# A nanobody against a Bradyrhizobium antitoxin protein, mutation by mutation

Our target was an antitoxin Xre/MbcA/ParS-like toxin-binding domain-containing protein from Bradyrhizobium: MTRNEYVRHSKEHALSLLKAGRAHEAVAWMMTNMRVSPSFRIPREIHAIGICAAAANDAAGVRAYIEGFV

Our starting binder was a nanobody: QVQLQQSGGGLVQAGGSLRLSCAASGRTSSILLTGWFRQAPGKEREFVGGILSTGSSATYADSVRGRFTISRDDAKATVYLQMNSLKPEDTAVYYCATLTRGSGGYGSLSYDIWGQGTQVTVSS

A model of the two together, with the target as the first chain:
């Protein structure tokens, strides 16, 4: 699986969790999958914003967090 | 591209308040996240807080949580940092920065556009 395919697959699953109302799981999924590859790392504050958005039931914020991964 | 213009800042007594502004222009629809950073003399730049381009959620460094608030005015393409209960330790040059959608997204790991910086000085 290429890096681009891995990121796309991870985002698709996270977005499906979000659509099902499972915002915390959507963020946890992205956090876990974006940490497993040394070729992909992001600032900790990005994950922190995702967690905060899920805790606040901010679906638009969680979507924006997920869609920023490329 | 995106340009950032900062305003606000200055000298304030401990316990006081200031509001910093970070106005974006250009391709502002490409902005994913706006962050605030600060750098005190002789210290490394540190993250203060950040806000996503949509939604209402922000995050903060522990040292400012509960005292600082980030908000966004979409009509003006402007992000604000409201600083309350200021302490001498908050004295620094404050920077706003954006991470944009470009080819990198979050994967580029760096904020790619920076404001010019504004001095905040808190006297004891």
């Amino acid at each position: 699986m290429t890096r681009n395919e891995y990121v796309r697959h991870s985002k698709e699953h996270a977005l499906s969790l979000l659509k099902a109302g499972r915002a915390h799981e959507a963020v946890a999924w992205m956090m876990t999958n974006m940490r497993v590859s040394p070729s992909f790392r992001i600032p900790r504050e990005i994950h922190a914003i995702g967690i905060c958005a899920a805790a606040a039931n901010d679906a638009a914020g969680v979507r924006a967090y997920i869609e920023g991964f490329v | 591209q995106v340009q950032l213009q900062q305003s606000g800042g200055g000298l304030v007594q401990a316990g006081g308040s200031l509001r910093l502004s970070c106005a974006a222009s250009g391709r502002t629809s490409s902005i994913l996240l706006t962050g605030w950073f600060r750098q005190a003399p002789g210290k490394e730049r540190e993250f203060v807080g950040g806000i996503l381009s949509t939604g209402s959620s922000a995050t903060y460094a522990d040292s400012v949580r509960g005292r600082f608030t980030i908000s966004r005015d979409d009509a003006k393409a402007t992000v604000y940092l409201q600083m309350n209960s200021l302490k001498p330790e908050d004295t620094a040059v404050y920077y706003c920065a954006t991470l944009t959608r470009g080819s990198g997204g979050y994967g580029s790991l760096s904020y790619d556009i920076w404001g010019q910086g504004t001095q905040v000085t808190v006297s004891s």

Let's begin with the site, numbering each chain sequentially rather than by an antibody scheme. The target's helices offered a hydrophobic patch around I46, I49 and Y65, with the acidic E45 alongside, while its loops contributed R41, D58 and F69.

The nanobody met this surface with all three binding loops, including L32 and L33 in CDR1, L52, S56 and S57 in CDR2, and Y106, L109 and Y111 in CDR3. Its framework residue F47 lay against target E45. None of what follows was tested experimentally; structures and outcomes alike are a model's predictions.

## Round 1: L33R

Binder L33, in CDR1, rested on target I46 and I49. Mutating it to arginine was predicted to strongly disfavor binding, and the starting design stayed. The model could not place the variant with confidence, plausibly because a charge is costly to bury against two isoleucines.

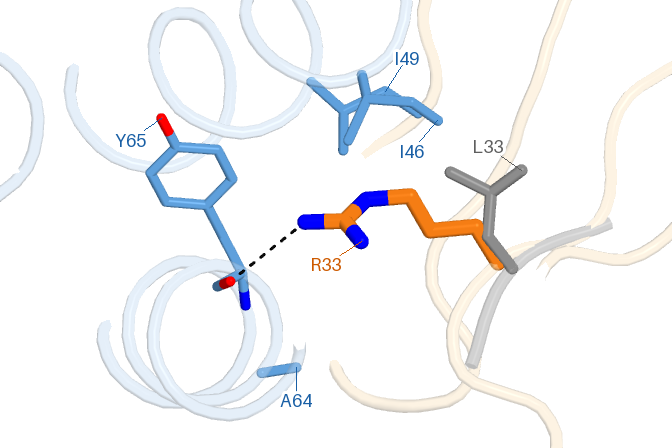
L33R, with the old side chain in gray, the new one in orange, and target I46, I49, A64 and Y65 in blue. Here and below, any dashes link polar atoms that lie close in one sampled model; some don't hold up in repeat predictions, and the text doesn't count them.

## Round 2: G50D

Binder G50, in CDR2, only grazed target I49. With aspartate there, the predicted interface was far worse than that of the starting design, so glycine stayed. No reliable pose emerged. There may have been too little room for a side chain.

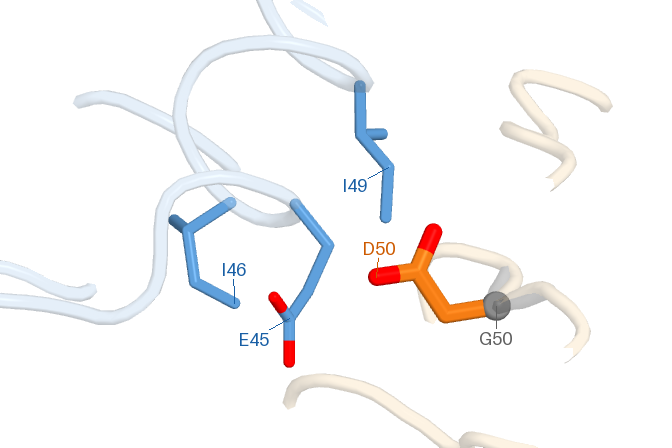
G50D laid onto the earlier design's pose, beside target E45, I46 and I49.

## Round 3: L33F

Back at binder L33, over target I46 and I49, the replacement this time was phenylalanine. The computed result was much tighter binding, making this the best design so far.

The ring kept both isoleucine contacts and also reached target E45. Elsewhere, binder Y106 lost a hydrogen bond to the backbone of target Y65, and binder L109 left target I42. A larger nonpolar side chain probably covered the patch more fully.

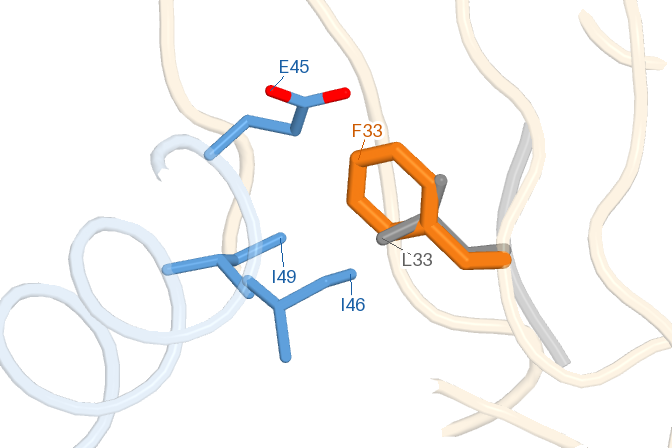
L33F with target E45, I46 and I49.

## Round 4: L32T

Next door, binder L32 lay against target G68. According to the model, threonine here likely diminished binding a great deal, and it was dropped. Threonine hardly reached G68, although binder L109 regained target I42. A glycine leaves a helix surface open, and leucine's length may have been needed to cover it.

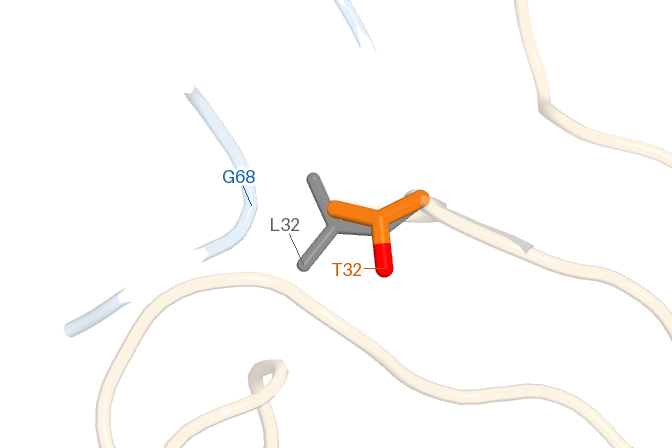
L32T beside target G68.

## Round 5: G104P

In CDR3, binder G104 just brushed target V70. With proline, the binder was expected to grip far worse, so glycine remained. The marginal contact was unchanged and does not explain the result. Perhaps proline restricted a backbone shape the loop needed.

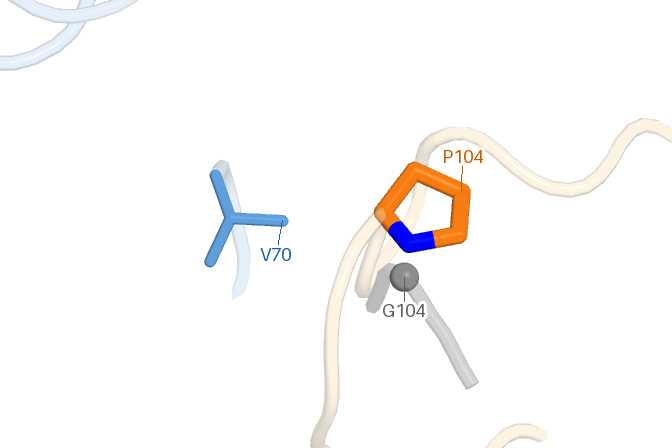
G104P near target V70.

## Round 6: A58R

Binder A58, in CDR2, sat at the fringe of target I49 and C52. Arginine had a roughly neutral predicted influence on binding and was not kept. It made the same glancing contacts, suggesting that the side chain pointed mostly away from the interface.

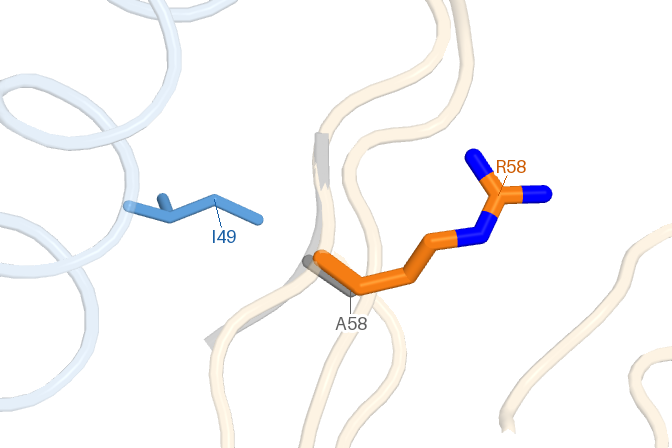
A58R near target I49.

## Round 7: Y111F

Binder Y111, in CDR3, both leaned on target E45 and hydrogen-bonded to it. With phenylalanine, the modelled interface was far worse than that of the best design so far, and tyrosine stayed.

The new ring had no stable target contact. Binder F33 also lost target E45, binder L52 lost target Y65, and binder S56 lost a hydrogen bond to target D58. Only a hydroxyl had gone, so its bond to the carboxylate probably helped seat the wider interface.

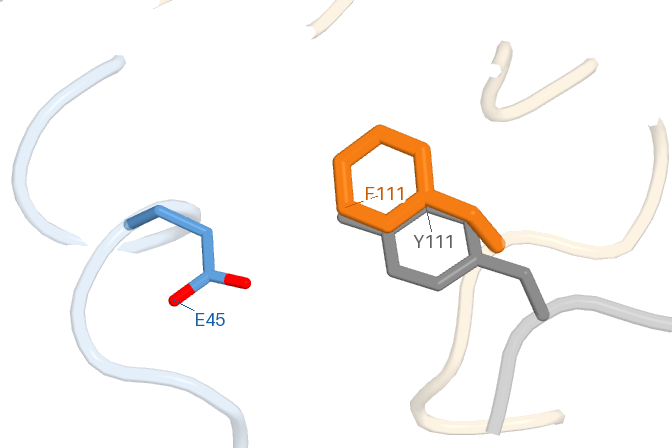
Y111F beside target E45.

## Round 8: L99E and Y111I

Here two CDR3 residues changed together: L99, which touched target I46, became glutamate, and Y111, the partner of target E45, became isoleucine. Binding was computed to be much weaker, and neither was kept.

The model found no convincing arrangement. Placing an acid beside a hydrophobic patch and removing the hydroxyl could each have hurt, but we cannot separate them.

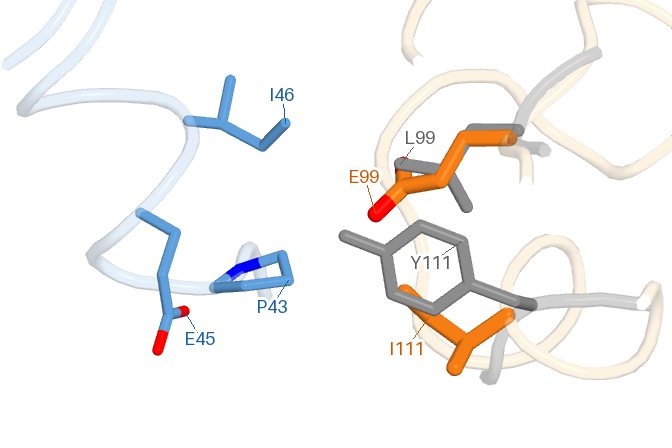
L99E and Y111I with target P43, E45 and I46.

## Round 9: G50S

Binder G50, at the edge of target I49, now became serine. The model suggested that this greatly diminished binding, so glycine stayed. Again the pose was uncertain. Since a small neutral residue fared poorly too, limited space or a need for glycine's backbone freedom seems likelier than charge alone.

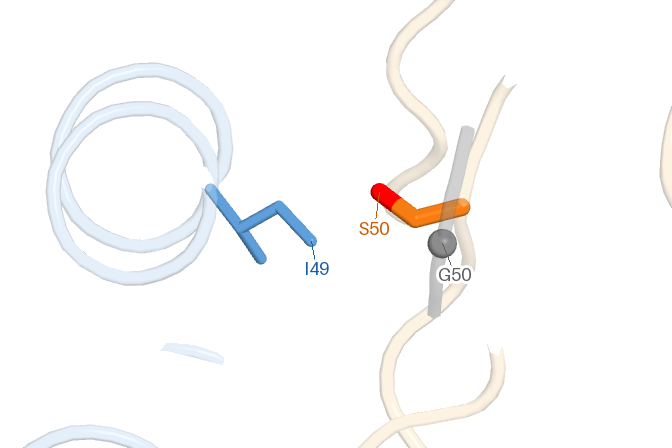
G50S near target I49.

## Round 10: T54Y and S56R

In CDR2, binder T54 skimmed target A60, G61 and A64, while binder S56 hydrogen-bonded to target D58. With tyrosine at 54 and arginine at 56, the binder was predicted to grip better, and both were carried forward.

The tyrosine settled against target A64. The arginine kept the backbone bond to target D58, added packing and a salt bridge there, and hydrogen-bonded to the backbone of target A56. Added surface and complementary charge may both have helped, but neither mutation was tried alone.

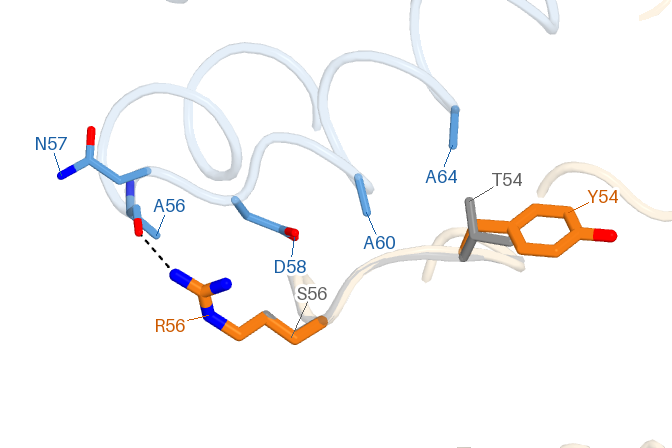
T54Y and S56R with target A56, N57, D58, A60 and A64.

## Round 11: S57R and G104M

Binder S57, in CDR2, touched target A53 and hydrogen-bonded to target D58, while binder G104 lay just within reach of target V70. Arginine at 57 with methionine at 104 was predicted to strongly disfavor binding, and both were discarded.

No trustworthy pose remained. Arginine may have crowded a snug polar site, or CDR3 may have needed its glycine; this pair cannot tell us which.

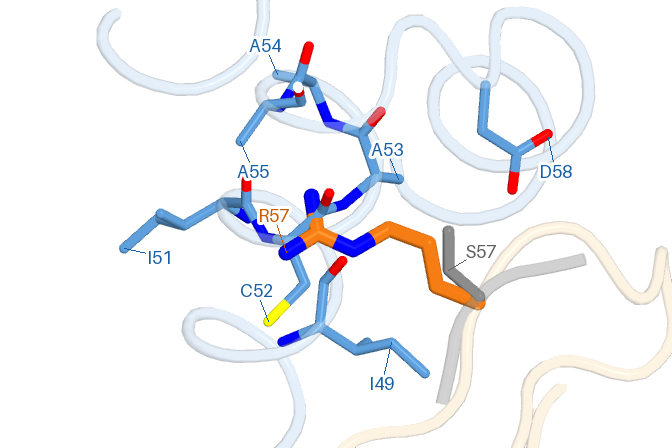
S57R laid onto the earlier design's pose, with target residues including I49, C52, A53 and D58.

## Round 12: L109G

Binder L109, in CDR3, rested against target R41. With glycine, the predicted interface was better than that of the best design so far, and the mutation was kept.

Notice the exchange: side-chain packing gave way to a hydrogen bond between the backbones of binder G109 and target R41. Glycine probably let the two main chains approach more closely.

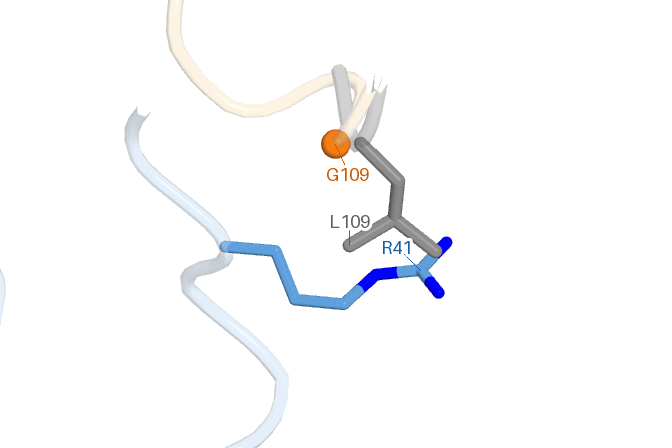
L109G beside target R41.

## Round 13: T59V

Binder T59, in CDR2, lay on target I49. For valine, computed binding was essentially unaltered, so threonine stayed. Valine touched target A48 and C52 as well as I49, but binder Y106 lost its bond to the backbone of target Y65, present again in the best design so far. The gain and loss may have cancelled.

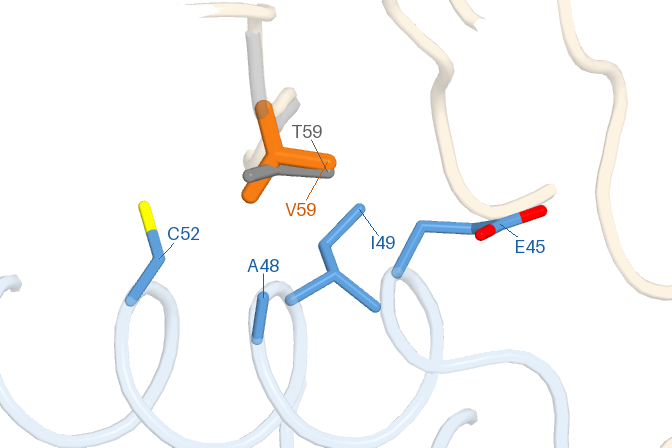
T59V with target E45, A48, I49 and C52.

## Round 14: L52T

Binder L52, in CDR2, nestled among target I49, G61, A64 and Y65. By the model's account, threonine likely weakened binding sharply, and it was dropped.

It held only target I49 and A64, and binder Y106 again lost its bond to target Y65. The shorter, more polar side chain probably underfilled this hydrophobic spot.

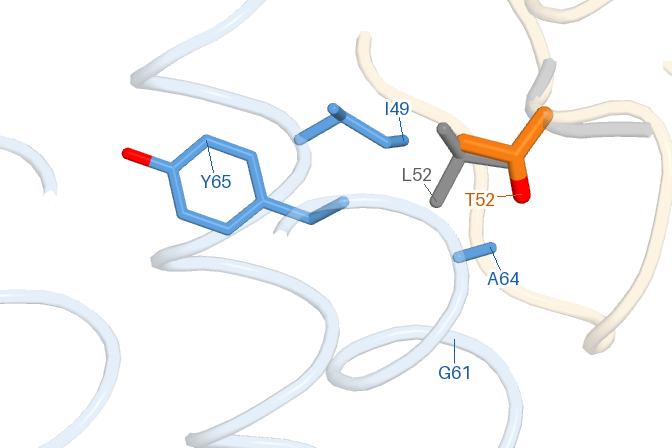
L52T with target I49, G61, A64 and Y65.

## Round 15: R101Y

Binder R101, in CDR3, hydrogen-bonded to the backbone of target E67. With tyrosine, the expected grip was about the same, and arginine stayed.

The ring rested on target V70 instead. Meanwhile, binder Y54 lost target A60 and A64, and binder Y106 lost its bond to target Y65. This looked like an even trade.

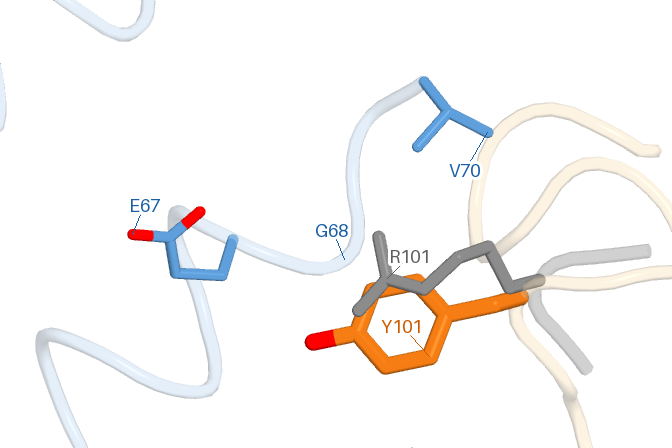
R101Y with target E67, G68 and V70.

## Round 16: Y106F

Binder Y106, in CDR3, sat among target I42, I46, Y65, G68 and F69, and hydrogen-bonded to the backbone of target A64 and Y65. Phenylalanine here was predicted to favor binding and was carried forward.

Those hydrogen bonds and the I42 contact disappeared, while the ring's other packing and a main-chain bond to target G68 survived. Binder G107 gained a main-chain bond to target R41, though binder L52 lost target Y65 and binder Y54 lost target A60 and A64. Perhaps the hydroxyl's bonds had not repaid the cost of burying it in a largely nonpolar pocket.

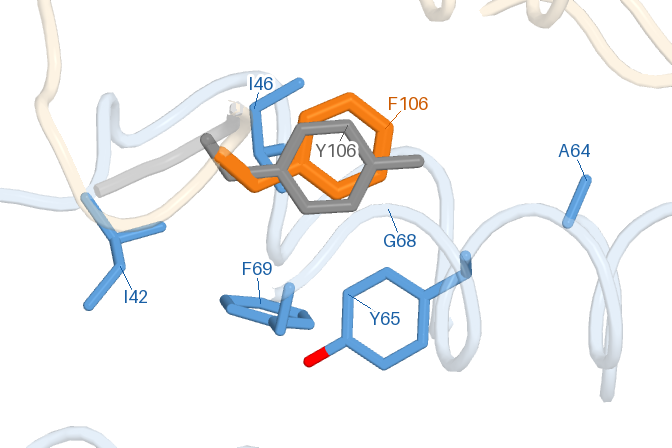
Y106F with target I42, I46, A64, Y65, G68 and F69.

## Round 17: L52R and Y111F

Binder L52, then touching target I49, G61 and A64, became arginine. Binder Y111, which lay against target P43 and bonded to target E45, became phenylalanine. Computed binding was far weaker, and neither was kept.

The model could not settle on a pose. Y111F alone had been costly in round 7, so although burying arginine probably added trouble, its share is unknown.

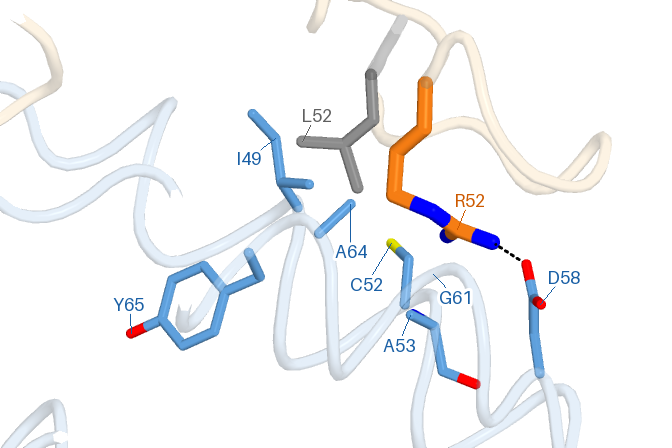
L52R with target residues including I49, G61, A64 and Y65.

## Round 18: A58I

Binder A58, still on the margin of target I49 and C52, became isoleucine. The model indicated that this likely had little effect on binding, and alanine stayed. The contacts remained faint, as with arginine, again suggesting a peripheral position.

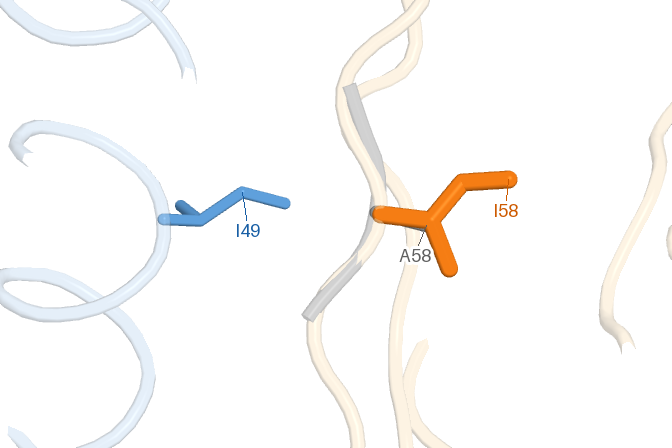
A58I near target I49.

## What the predictions favor

The best design overall came from round 16. It carried L33F, T54Y, S56R, Y106F and L109G, and was predicted to bind far better than the start, with a confidently modelled interface.

Here is its sequence: QVQLQQSGGGLVQAGGSLRLSCAASGRTSSILFTGWFRQAPGKEREFVGGILSYGRSATYADSVRGRFTISRDDAKATVYLQMNSLKPEDTAVYYCATLTRGSGGFGSGSYDIWGQGTQVTVSS

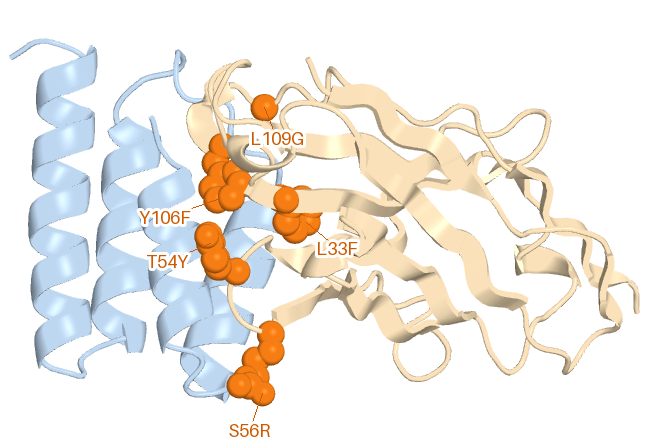
The whole final complex, with the target in pale blue, the binder in pale orange, and side chains that differ from the start as orange spheres.

So what does this target want? First, the predictions favor substantial nonpolar side chains over its helices: phenylalanine at binder positions 33 and 106, around target I46, and leucine at binder positions 32 and 52, against target G68 and I49 respectively.

Second, they favor polar partners for the target's acids. Binder Y111 needs its hydroxyl for target E45, while binder R56 and S57 hold target D58. Remember that R56 was only tried together with Y54, and neither its salt bridge nor that tyrosine's packing persisted in the final model.

Third, they favor glycine at binder positions 50 and 109, the latter joining binder G107 in backbone bonds to target R41.

The predictions argue against a charge at binder position 33, threonine at 32 or 52, proline at 104, and losing the hydroxyl at 111. Binder positions 58, 59 and 101 tolerated the substitutions tried but gained nothing from them, even where new contacts appeared.